Reading a nanobody interface with a DUF3375 family protein

The target is a DUF3375 family protein from Cyanophyceae, possibly a single domain of it: MDHEKIKYELDTSPTLKLFRKGNAALILSFLYDQFKKTQRVSLSQIDLESRLGDYLEYLQDLEPNTYPQKPKDYLNEWCEDRLLRKTFDSNSDEPVFTLTPETEKAIAWLEDLQQKDEFVGTESRFLQTSINKLFKITGYRVTISQQAF

The starting design is a nanobody (VHH) of 124 residues: QVQLQESGGGLVQAGGSLRLSCTVSGRIPEFSILGWFRQAAGKGREFVAAMYVLGDRTYHTDSVKGRFTISKDSAKNTMYLQMNSLKPEDTAVYYCAHNGSPFGPKGEEDYDNWGQGTQVTVSS

Modelled complex:
Amino acid sequence: MDHEKIKYELDTSPTLKLFRKGNAALILSFLYDQFKKTQRVSLSQIDLESRLGDYLEYLQDLEPNTYPQKPKDYLNEWCEDRLLRKTFDSNSDEPVFTLTPETEKAIAWLEDLQQKDEFVGTESRFLQTSINKLFKITGYRVTISQQAF
Amino acid sequence: QVQLQESGGGLVQAGGSLRLSCTVSGRIPEFSILGWFRQAAGKGREFVAAMYVLGDRTYHTDSVKGRFTISKDSAKNTMYLQMNSLKPEDTAVYYCAHNGSPFGPKGEEDYDNWGQGTQVTVSS
Repeated sequence: MDHEKIKYELDTSPTLKLFRKGNAALILSFLYDQFKKTQRVSLSQIDLESRLGDYLEYLQDLEPNTYPQKPKDYLNEWCEDRLLRKTFDSNSDEPVFTLTPETEKAIAWLEDLQQKDEFVGTESRFLQTSINKLFKITGYRVTISQQAF
Repeated sequence: QVQLQESGGGLVQAGGSLRLSCTVSGRIPEFSILGWFRQAAGKGREFVAAMYVLGDRTYHTDSVKGRFTISKDSAKNTMYLQMNSLKPEDTAVYYCAHNGSPFGPKGEEDYDNWGQGTQVTVSS
């Protein structure tokens, strides 16, 4: 695979572009939790906005101005980036969201990177690692507690 | 293997106060959530309050705002629910619970470890 073919893939693949985003840790940790951990195929816009909103508020407490956009704006951007697909149920005006195959691929690859760890379940390790990267990227320091609380 | 145990429930007169405790044993992630839920007889379990293990962000359901305060004491591995100005409609079994992720502080379906529950009865 030559330089030009690699450049083309890096510039056009939604999967590869996701990993190059400055907010990749936010996107991957949230979408993994909402779709893969819970094994949900689709989620309503109301549910996703509420859950993302609560999480963004929490992150703003820890590191102000890191992710300043509203939940709806992020969801729209992720659709434009082909990371989510927005559809309508025939029985409802409420939009639902599903992961695109490109996002499924990104999550699957990240899970494969984590499955060599023997100490903690892959889902817990993946989520914790993604969050630690998120806070490290934002300048917040995270320490694993020696006590339960 | 997270274990949760509630204590502090009992019978109290309307207008009185109680403090519930939830002792947490085992290791929990810093980016996780601890919460209180309650279930009145014949009803579904409803959200009462939650807090993140790391940081100061808390949530309270509207019917308890100003009366109930969630807090923690990390040195004792204990979460508290201070319940003031109690009303008969607060009568329920109160549960503490742990959500191993930082998402969904208010959703019962997001909590995966639960205590046994403690009865709170508020008489008129």

Residues are numbered sequentially along each chain, without an antibody numbering scheme. Every structure and binding effect described here is computed, and nothing has been measured.

The site is mostly helical. It combines the target's aromatic Phe30, Tyr55 and Tyr58 with acidic Asp33, Asp54, Glu57 and Asp61 and basic Arg51. The binder's CDR3 lies against the region of Phe30, Arg51 and Tyr55, while CDR2 meets the stretch from Asp54 to Asp61. CDR1 and parts of the framework touch the target's C-terminal segment, which ends in Phe149. Each mutant is compared with the parent sequence, meaning the best design up to that point.

We begin in the binder's CDR3 with Pro102 to Phe, which ranks far lower than the parent sequence. The proline rests against target Tyr55, whereas the mutant cannot be placed on the target with confidence. Proline is compact and restricts the backbone, so the phenyl ring may be too large for the space, or the loop may lose a needed bend. The edit is dropped.

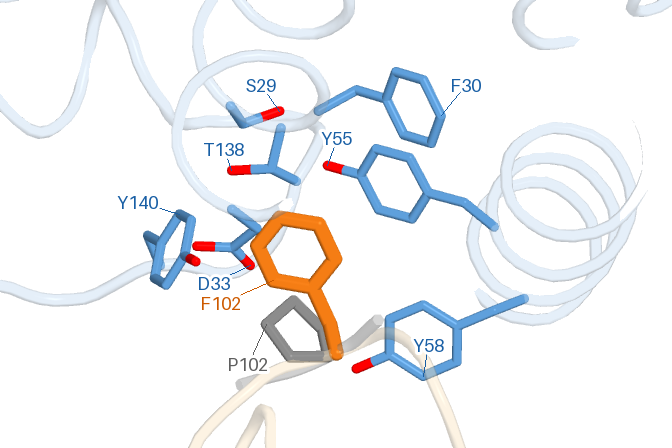
Binder Pro102 to Phe near target Phe30, Tyr55 and Tyr58, with the old side chain gray, the new one orange and target residues blue. Here and below, any dashes link polar atoms that lie close in one sampled model; the discussion ignores those that don't recur across predictions.

Pro29 to Ile, in CDR1, leaves the ranking about level. The proline has no consistent contact with the target, and the isoleucine only grazes target Ile144. A hydrophobic side chain generally helps when it becomes buried, and this touch is probably too light to matter. Pro29 stays.

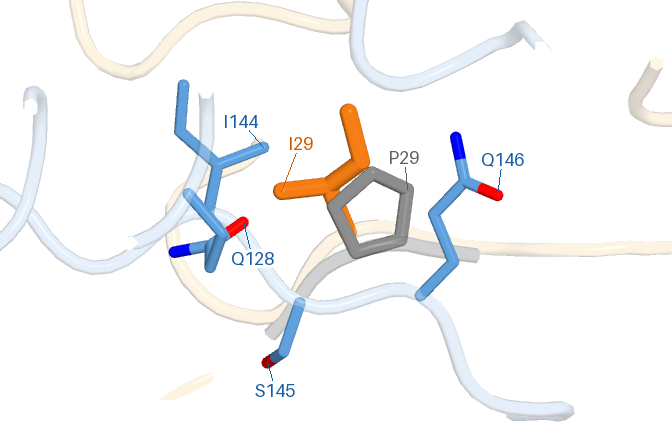
Binder Pro29 to Ile, with target Ile144, Ser145 and Gln146.

Back in CDR3, Pro105 to Glu is computed to be unfavorable. The proline lies against target Asp54, and with glutamate no reliable binding arrangement emerges. The edit plausibly brings two negative charges together while also loosening the loop, though we cannot separate those effects. The parent sequence keeps its proline.

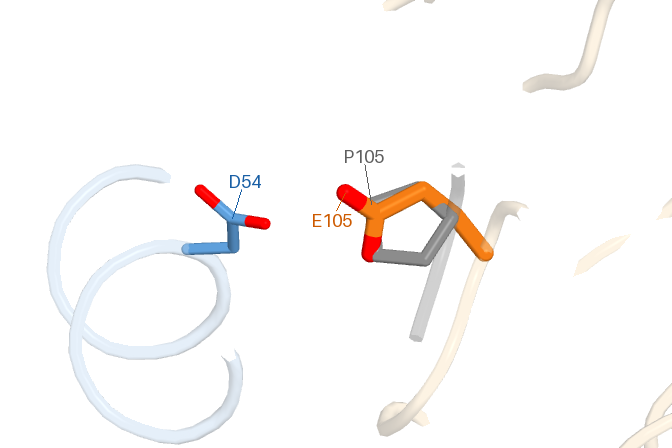
Binder Pro105 to Glu beside target Asp54.

The CDR1 edit Glu30 to Asp makes little difference to the prediction. The glutamate brushes target Val142 and Ser145, and the shorter aspartate brushes target Tyr58 and Ala148. The charge is preserved and one set of marginal contacts replaces another, which fits a position at the rim of the interface. The edit is not kept.

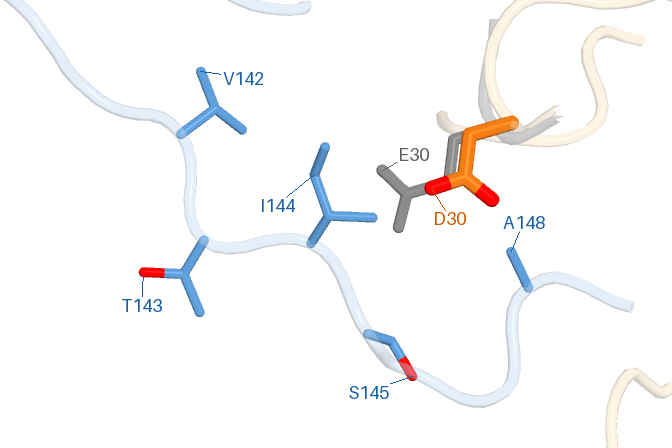
Binder Glu30 to Asp, with target Val142, Ser145 and Ala148.

With Tyr52 to Ile, in CDR2, the mutant is far inferior by the score. The binder's tyrosine packs against target Tyr58, but the isoleucine version has no dependable pose. Isoleucine is hydrophobic, yet it is shorter and branches close to the backbone, so it probably cannot replace the broad face of a ring. Tyr52 remains.

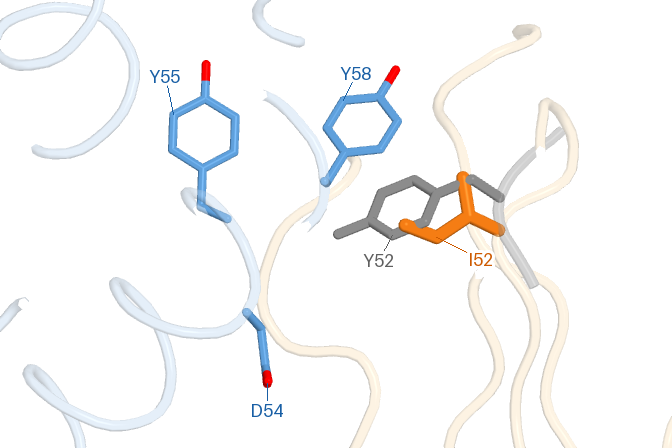
Binder Tyr52 to Ile, with target Asp54, Tyr55 and Tyr58.

Ile28 to Leu in CDR1, together with Tyr59 to Lys in CDR2, comes out about even with the parent sequence. Leu28 settles against target Phe149, which the isoleucine only skims. Lys59 still packs against target Asp54, but exchanges the tyrosine's hydrogen bond to that residue's backbone for salt bridges with target Asp54 and Glu57. Binder Met51 also reaches target Phe149, and binder Arg57 reaches target Tyr58.

Lysine suits this acidic surface, but exposed salt bridges often yield little because both partners give up contact with water. The two edits could also offset each other. Neither is carried forward.

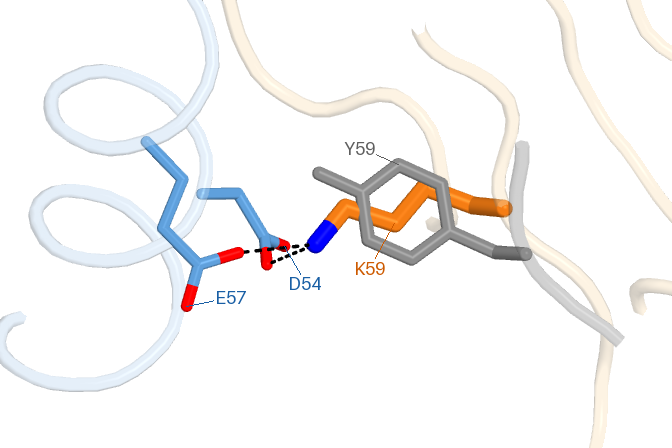
Binder Tyr59 to Lys, with target Asp54 and Glu57.

Pairing Glu30 to Ser in CDR1 with Glu109 to Asp in CDR3 gives no clear predicted gain or loss. Ser30 lies against target Gln147, replacing the glutamate's faint contacts. The shorter Asp109 loses the salt bridge to target Arg51 and just reaches target Arg40. That bridge may be dispensable, perhaps because binder Asp110 also pairs with the same arginine in the parent sequence. Both edits are set aside.

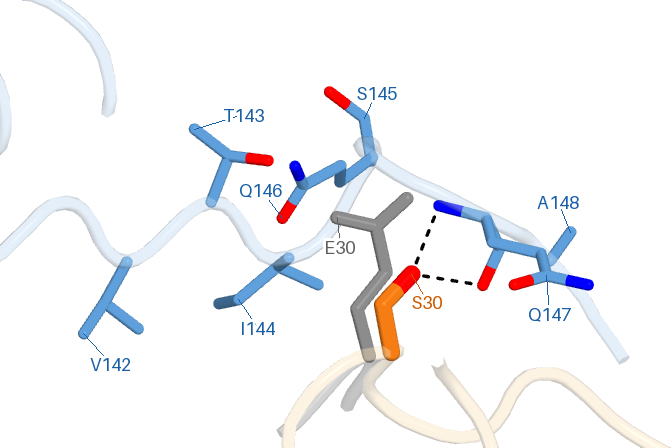
Binder Glu30 to Ser, with the target segment from Val142 to Ala148.

Leu34 to Val, in CDR1, ranks about the same as the parent sequence. Both side chains pack against target Phe149. In the mutant, binder Ser74 also touches Phe149 and hydrogen bonds to its backbone, and binder Arg57 meets target Tyr58. Chain ends are often mobile, which may be why extra contacts with Phe149 count for little. Leu34 is retained.

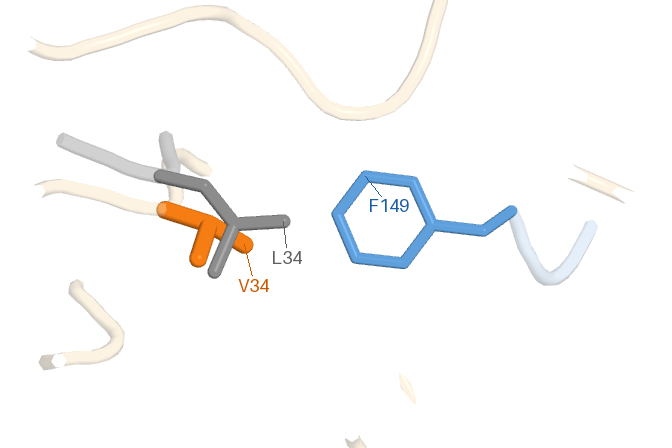
Binder Leu34 to Val beside target Phe149.

Another CDR1 edit, Gly26 to Met, is computed to be roughly neutral. Neither residue holds a lasting contact with the target, so the added side chain appears to have nothing to work with. The parent sequence is still the starting design.

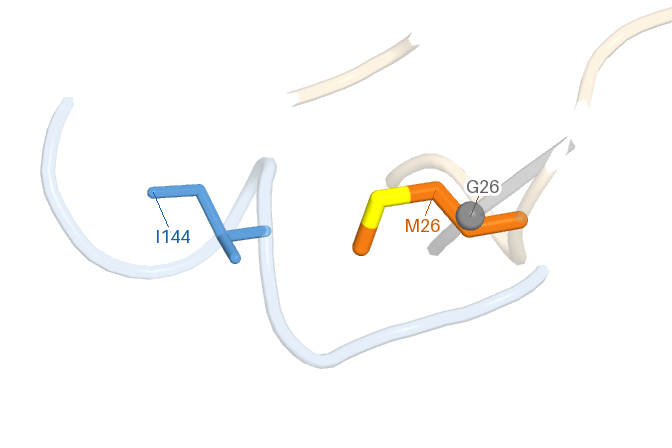
Binder Gly26 to Met near target Ile144, with the old binder superimposed on the new pose.

Gly107 to Tyr, in CDR3, comes out ahead in the prediction. The glycine makes no stable contact, whereas the tyrosine hydrogen bonds to target Ser50 and packs against target Arg51. Elsewhere, binder Asp110 gains a salt bridge with target Arg40, and binder Arg57 packs against target Tyr58.

Tyrosine suits such a spot because its ring can lie along an arginine side chain while its hydroxyl finds a polar partner. Unlike the methionine at binder position 26, this added side chain has target surface within reach, which likely explains the gain. The mutant becomes the parent sequence.

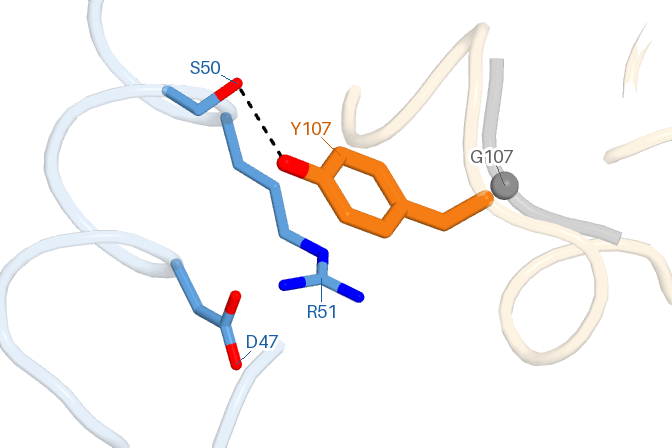
Binder Gly107 to Tyr, with target Asp47, Ser50 and Arg51.

Leu54 to Arg in CDR2, combined with Glu109 to Asp in CDR3, is superior by the score. Binder position 54 keeps its backbone hydrogen bond to target Tyr58, and Asp109 again gives up the bridge to target Arg51 for a light touch on target Arg40.

These contacts do not explain the improvement. Arginine may complement the acidic surface from a distance, or simply suit an exposed position better than leucine. Neither edit is tested alone, so the credit belongs to the pair, and both enter the parent sequence.

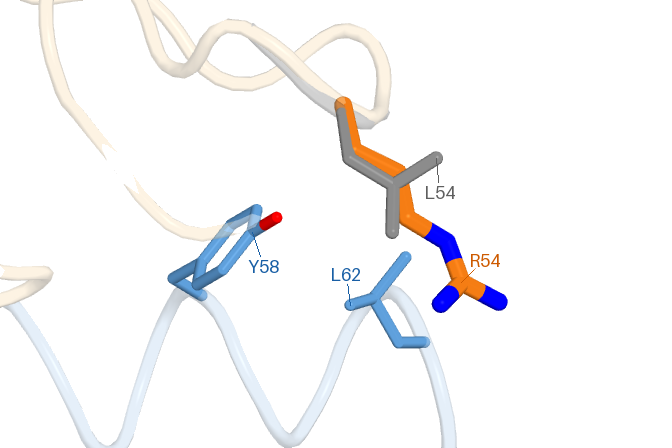
Binder Leu54 to Arg, with target Tyr58 and Leu62.

Phe31 to Met in CDR1, with Tyr107 to Asp in CDR3, brings a predicted loss. Binder Phe31 now lies against target Tyr58, and methionine preserves that contact while reaching target Leu62. Asp107 forms a salt bridge with target Arg51 but loses the tyrosine's packing on Ser50 and Arg51 and its hydrogen bond to Ser50. The bridge from binder Asp110 to target Arg40 also disappears. The lost contacts cast suspicion on Asp107, although this pair alone cannot assign the cause. Neither edit is kept.

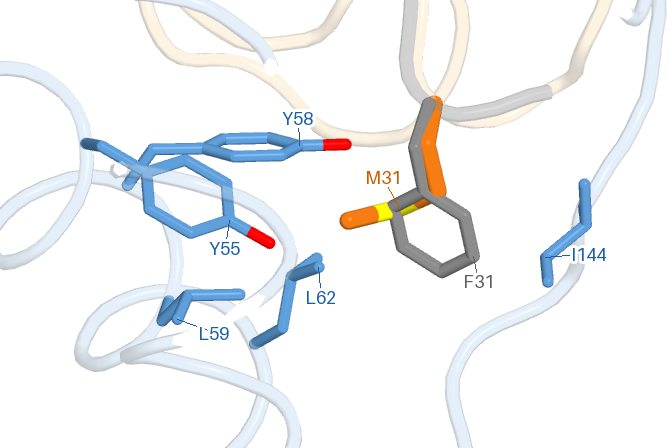
Binder Phe31 to Met, with target Tyr55, Tyr58 and Leu62.

The mutant carrying Arg57 to Ile in CDR2 and Gly104 to Gln in CDR3 falls far behind in the prediction. Binder Arg57 packs against target Glu57 and Tyr58 and forms salt bridges with target Glu57 and Asp61, while Gly104 sits just within reach of target Arg51. The mutant has no convincing pose. Isoleucine cannot pair with the acids, and glutamine may crowd a tight turn, so either edit could be responsible. Both are discarded.

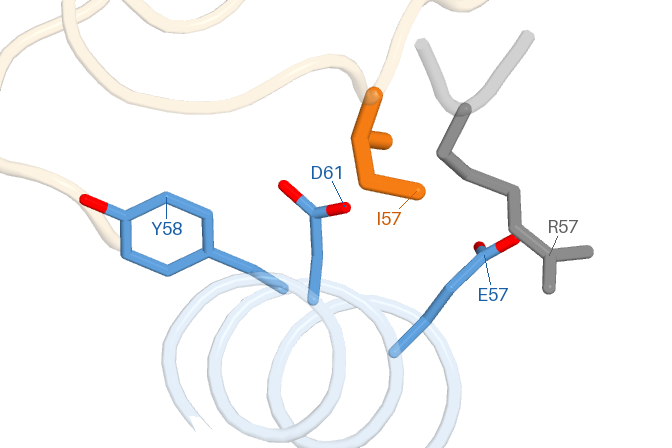
Binder Arg57 to Ile, with target Glu57, Tyr58 and Asp61.

Pro102 to Lys plus Gly104 to His, both in CDR3, ranks much lower. In the parent sequence these residues pack against target Tyr55 and graze target Arg51, respectively, and after the edits the binder's placement is uncertain. Each position has now appeared in a large predicted loss twice, suggesting that the loop needs its compact residues and their backbone geometry. The case for Gly104 is weaker, since it is never changed alone. The parent sequence stands.

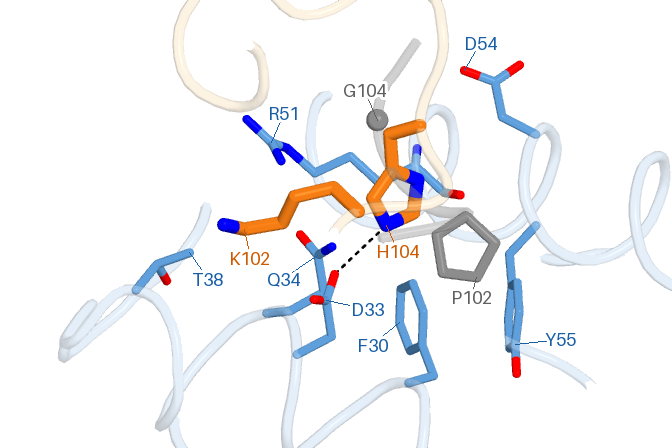
Binder Gly104 to His and Pro102 to Lys, with target Asp33, Arg51, Asp54 and Tyr55.

Asp109 to Trp, in CDR3, is inferior by the score. The aspartate only skims target Arg40, whereas tryptophan packs against both Arg40 and Arg51. The pose shifts, and binder Arg57 gains a hydrogen bond to the backbone of target Glu57. Rings can stack well on arginines, but this one may fit only by displacing the binder, and it also removes a negative charge from a basic patch. Asp109 stays.

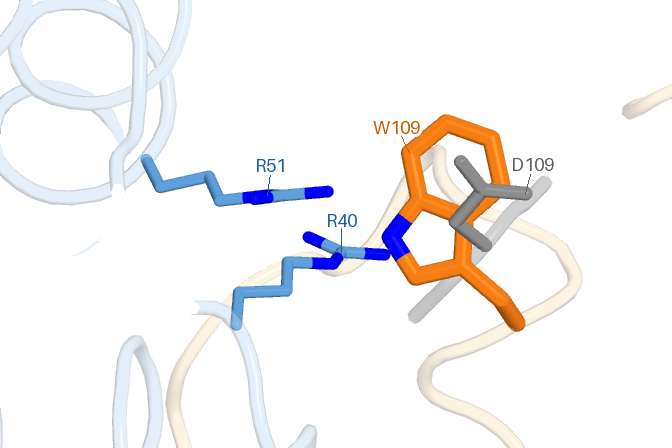
Binder Asp109 to Trp, with target Arg40 and Arg51.

Tyr107 to Asp, this time alone, is computed to be unfavorable. The aspartate again trades the tyrosine's packing and hydrogen bond for a salt bridge with target Arg51. The binder moves, bringing its Phe31 and Arg54 against target Leu62, while binder Ser101 loses its hydrogen bond to target Asp33 and binder Asp110 its bridge to target Arg40.

This edit is therefore enough to produce a predicted loss without Met31. A complementary charge apparently cannot replace the fit of the ring, and Tyr107 is kept.

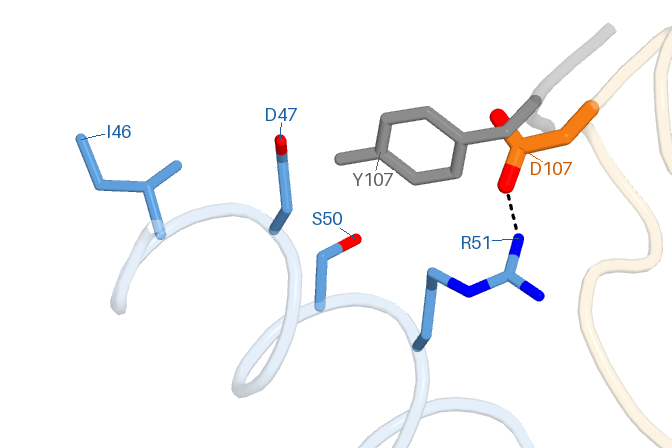
Binder Tyr107 to Asp, with target Asp47, Ser50 and Arg51.

Phe103 to Ile, in CDR3, yields a predicted gain. The phenylalanine packs against target Ser29, Phe30, Asp33 and Tyr55, and isoleucine keeps all but Ser29 while adding Gln34. Its neighbors adjust: binder Pro102 moves from target Tyr55 to Tyr58, and binder Tyr59 hydrogen bonds to target Glu57 instead of the Asp54 backbone. Binder Phe31 gains target Leu62, and binder Arg57 leaves target Tyr58.

A smaller, branched hydrophobic side chain may let the loop seat more comfortably, although the advantage could also lie in those adjustments. The edit is carried forward.

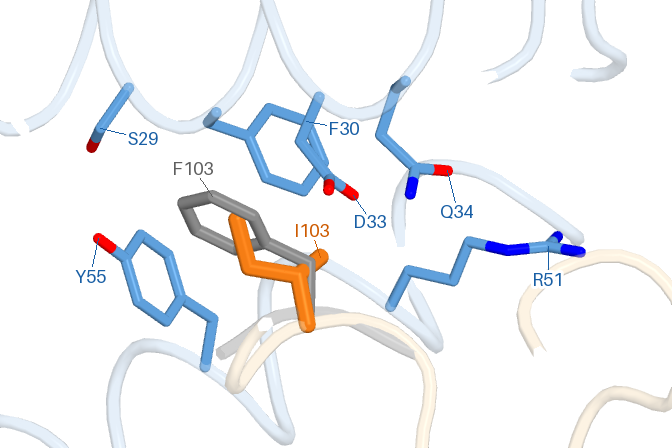
Binder Phe103 to Ile, with target Ser29, Phe30, Asp33, Gln34 and Tyr55.

The best design overall carries Leu54 to Arg, Phe103 to Ile, Gly107 to Tyr and Glu109 to Asp. It ranks far higher than the starting design, and its interface is predicted with confidence.

Its sequence is: QVQLQESGGGLVQAGGSLRLSCTVSGRIPEFSILGWFRQAAGKGREFVAAMYVRGDRTYHTDSVKGRFTISKDSAKNTMYLQMNSLKPEDTAVYYCAHNGSPIGPKYEDDYDNWGQGTQVTVSS

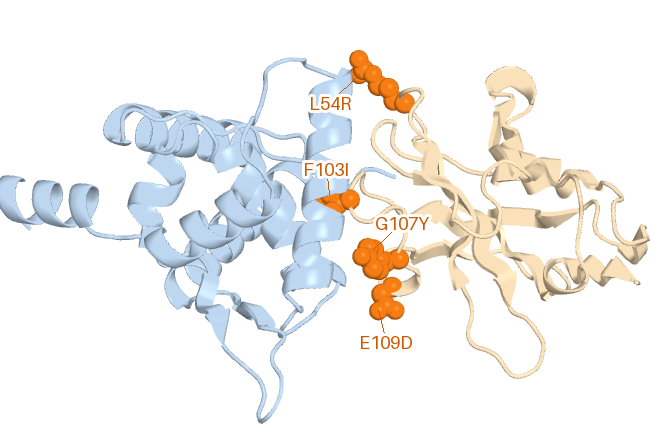
The whole final complex, with the target pale blue, the binder pale orange and the side chains that differ from the start as orange spheres.

What does this target want from a binder? At its aromatic surface, the predictions favor closely fitted hydrophobic groups: binder Ile103 against target Phe30 and Tyr55, and binder Tyr52 and Pro102 against target Tyr58. They also favor keeping Pro105 and, less certainly, Gly104 in CDR3.

Along the acidic face, the preferred design pairs binder Arg57 with target Glu57 and Asp61, and binder Lys106 with target Asp54, while binder Tyr59 and Ser101 hydrogen bond to target Glu57 and Asp33. Most of these contacts are not tested individually. On the basic side, the predictions favor binder Tyr107 over target Ser50 and Arg51, with binder Asp110 bridging to target Arg40 and Arg51 despite lying near the like charge of target Asp33. Binder Arg54 and Asp109 are supported as a pair.

The predictions argue against replacing the CDR3 prolines, exchanging the ring at binder position 52 for isoleucine, placing an acid at 105 or 107, and putting tryptophan at 109. The CDR1 edits facing the target's C-terminal segment change little. Overall, they favor side chains that fit the helical surface without disturbing the pose over those that merely add contacts or salt bridges.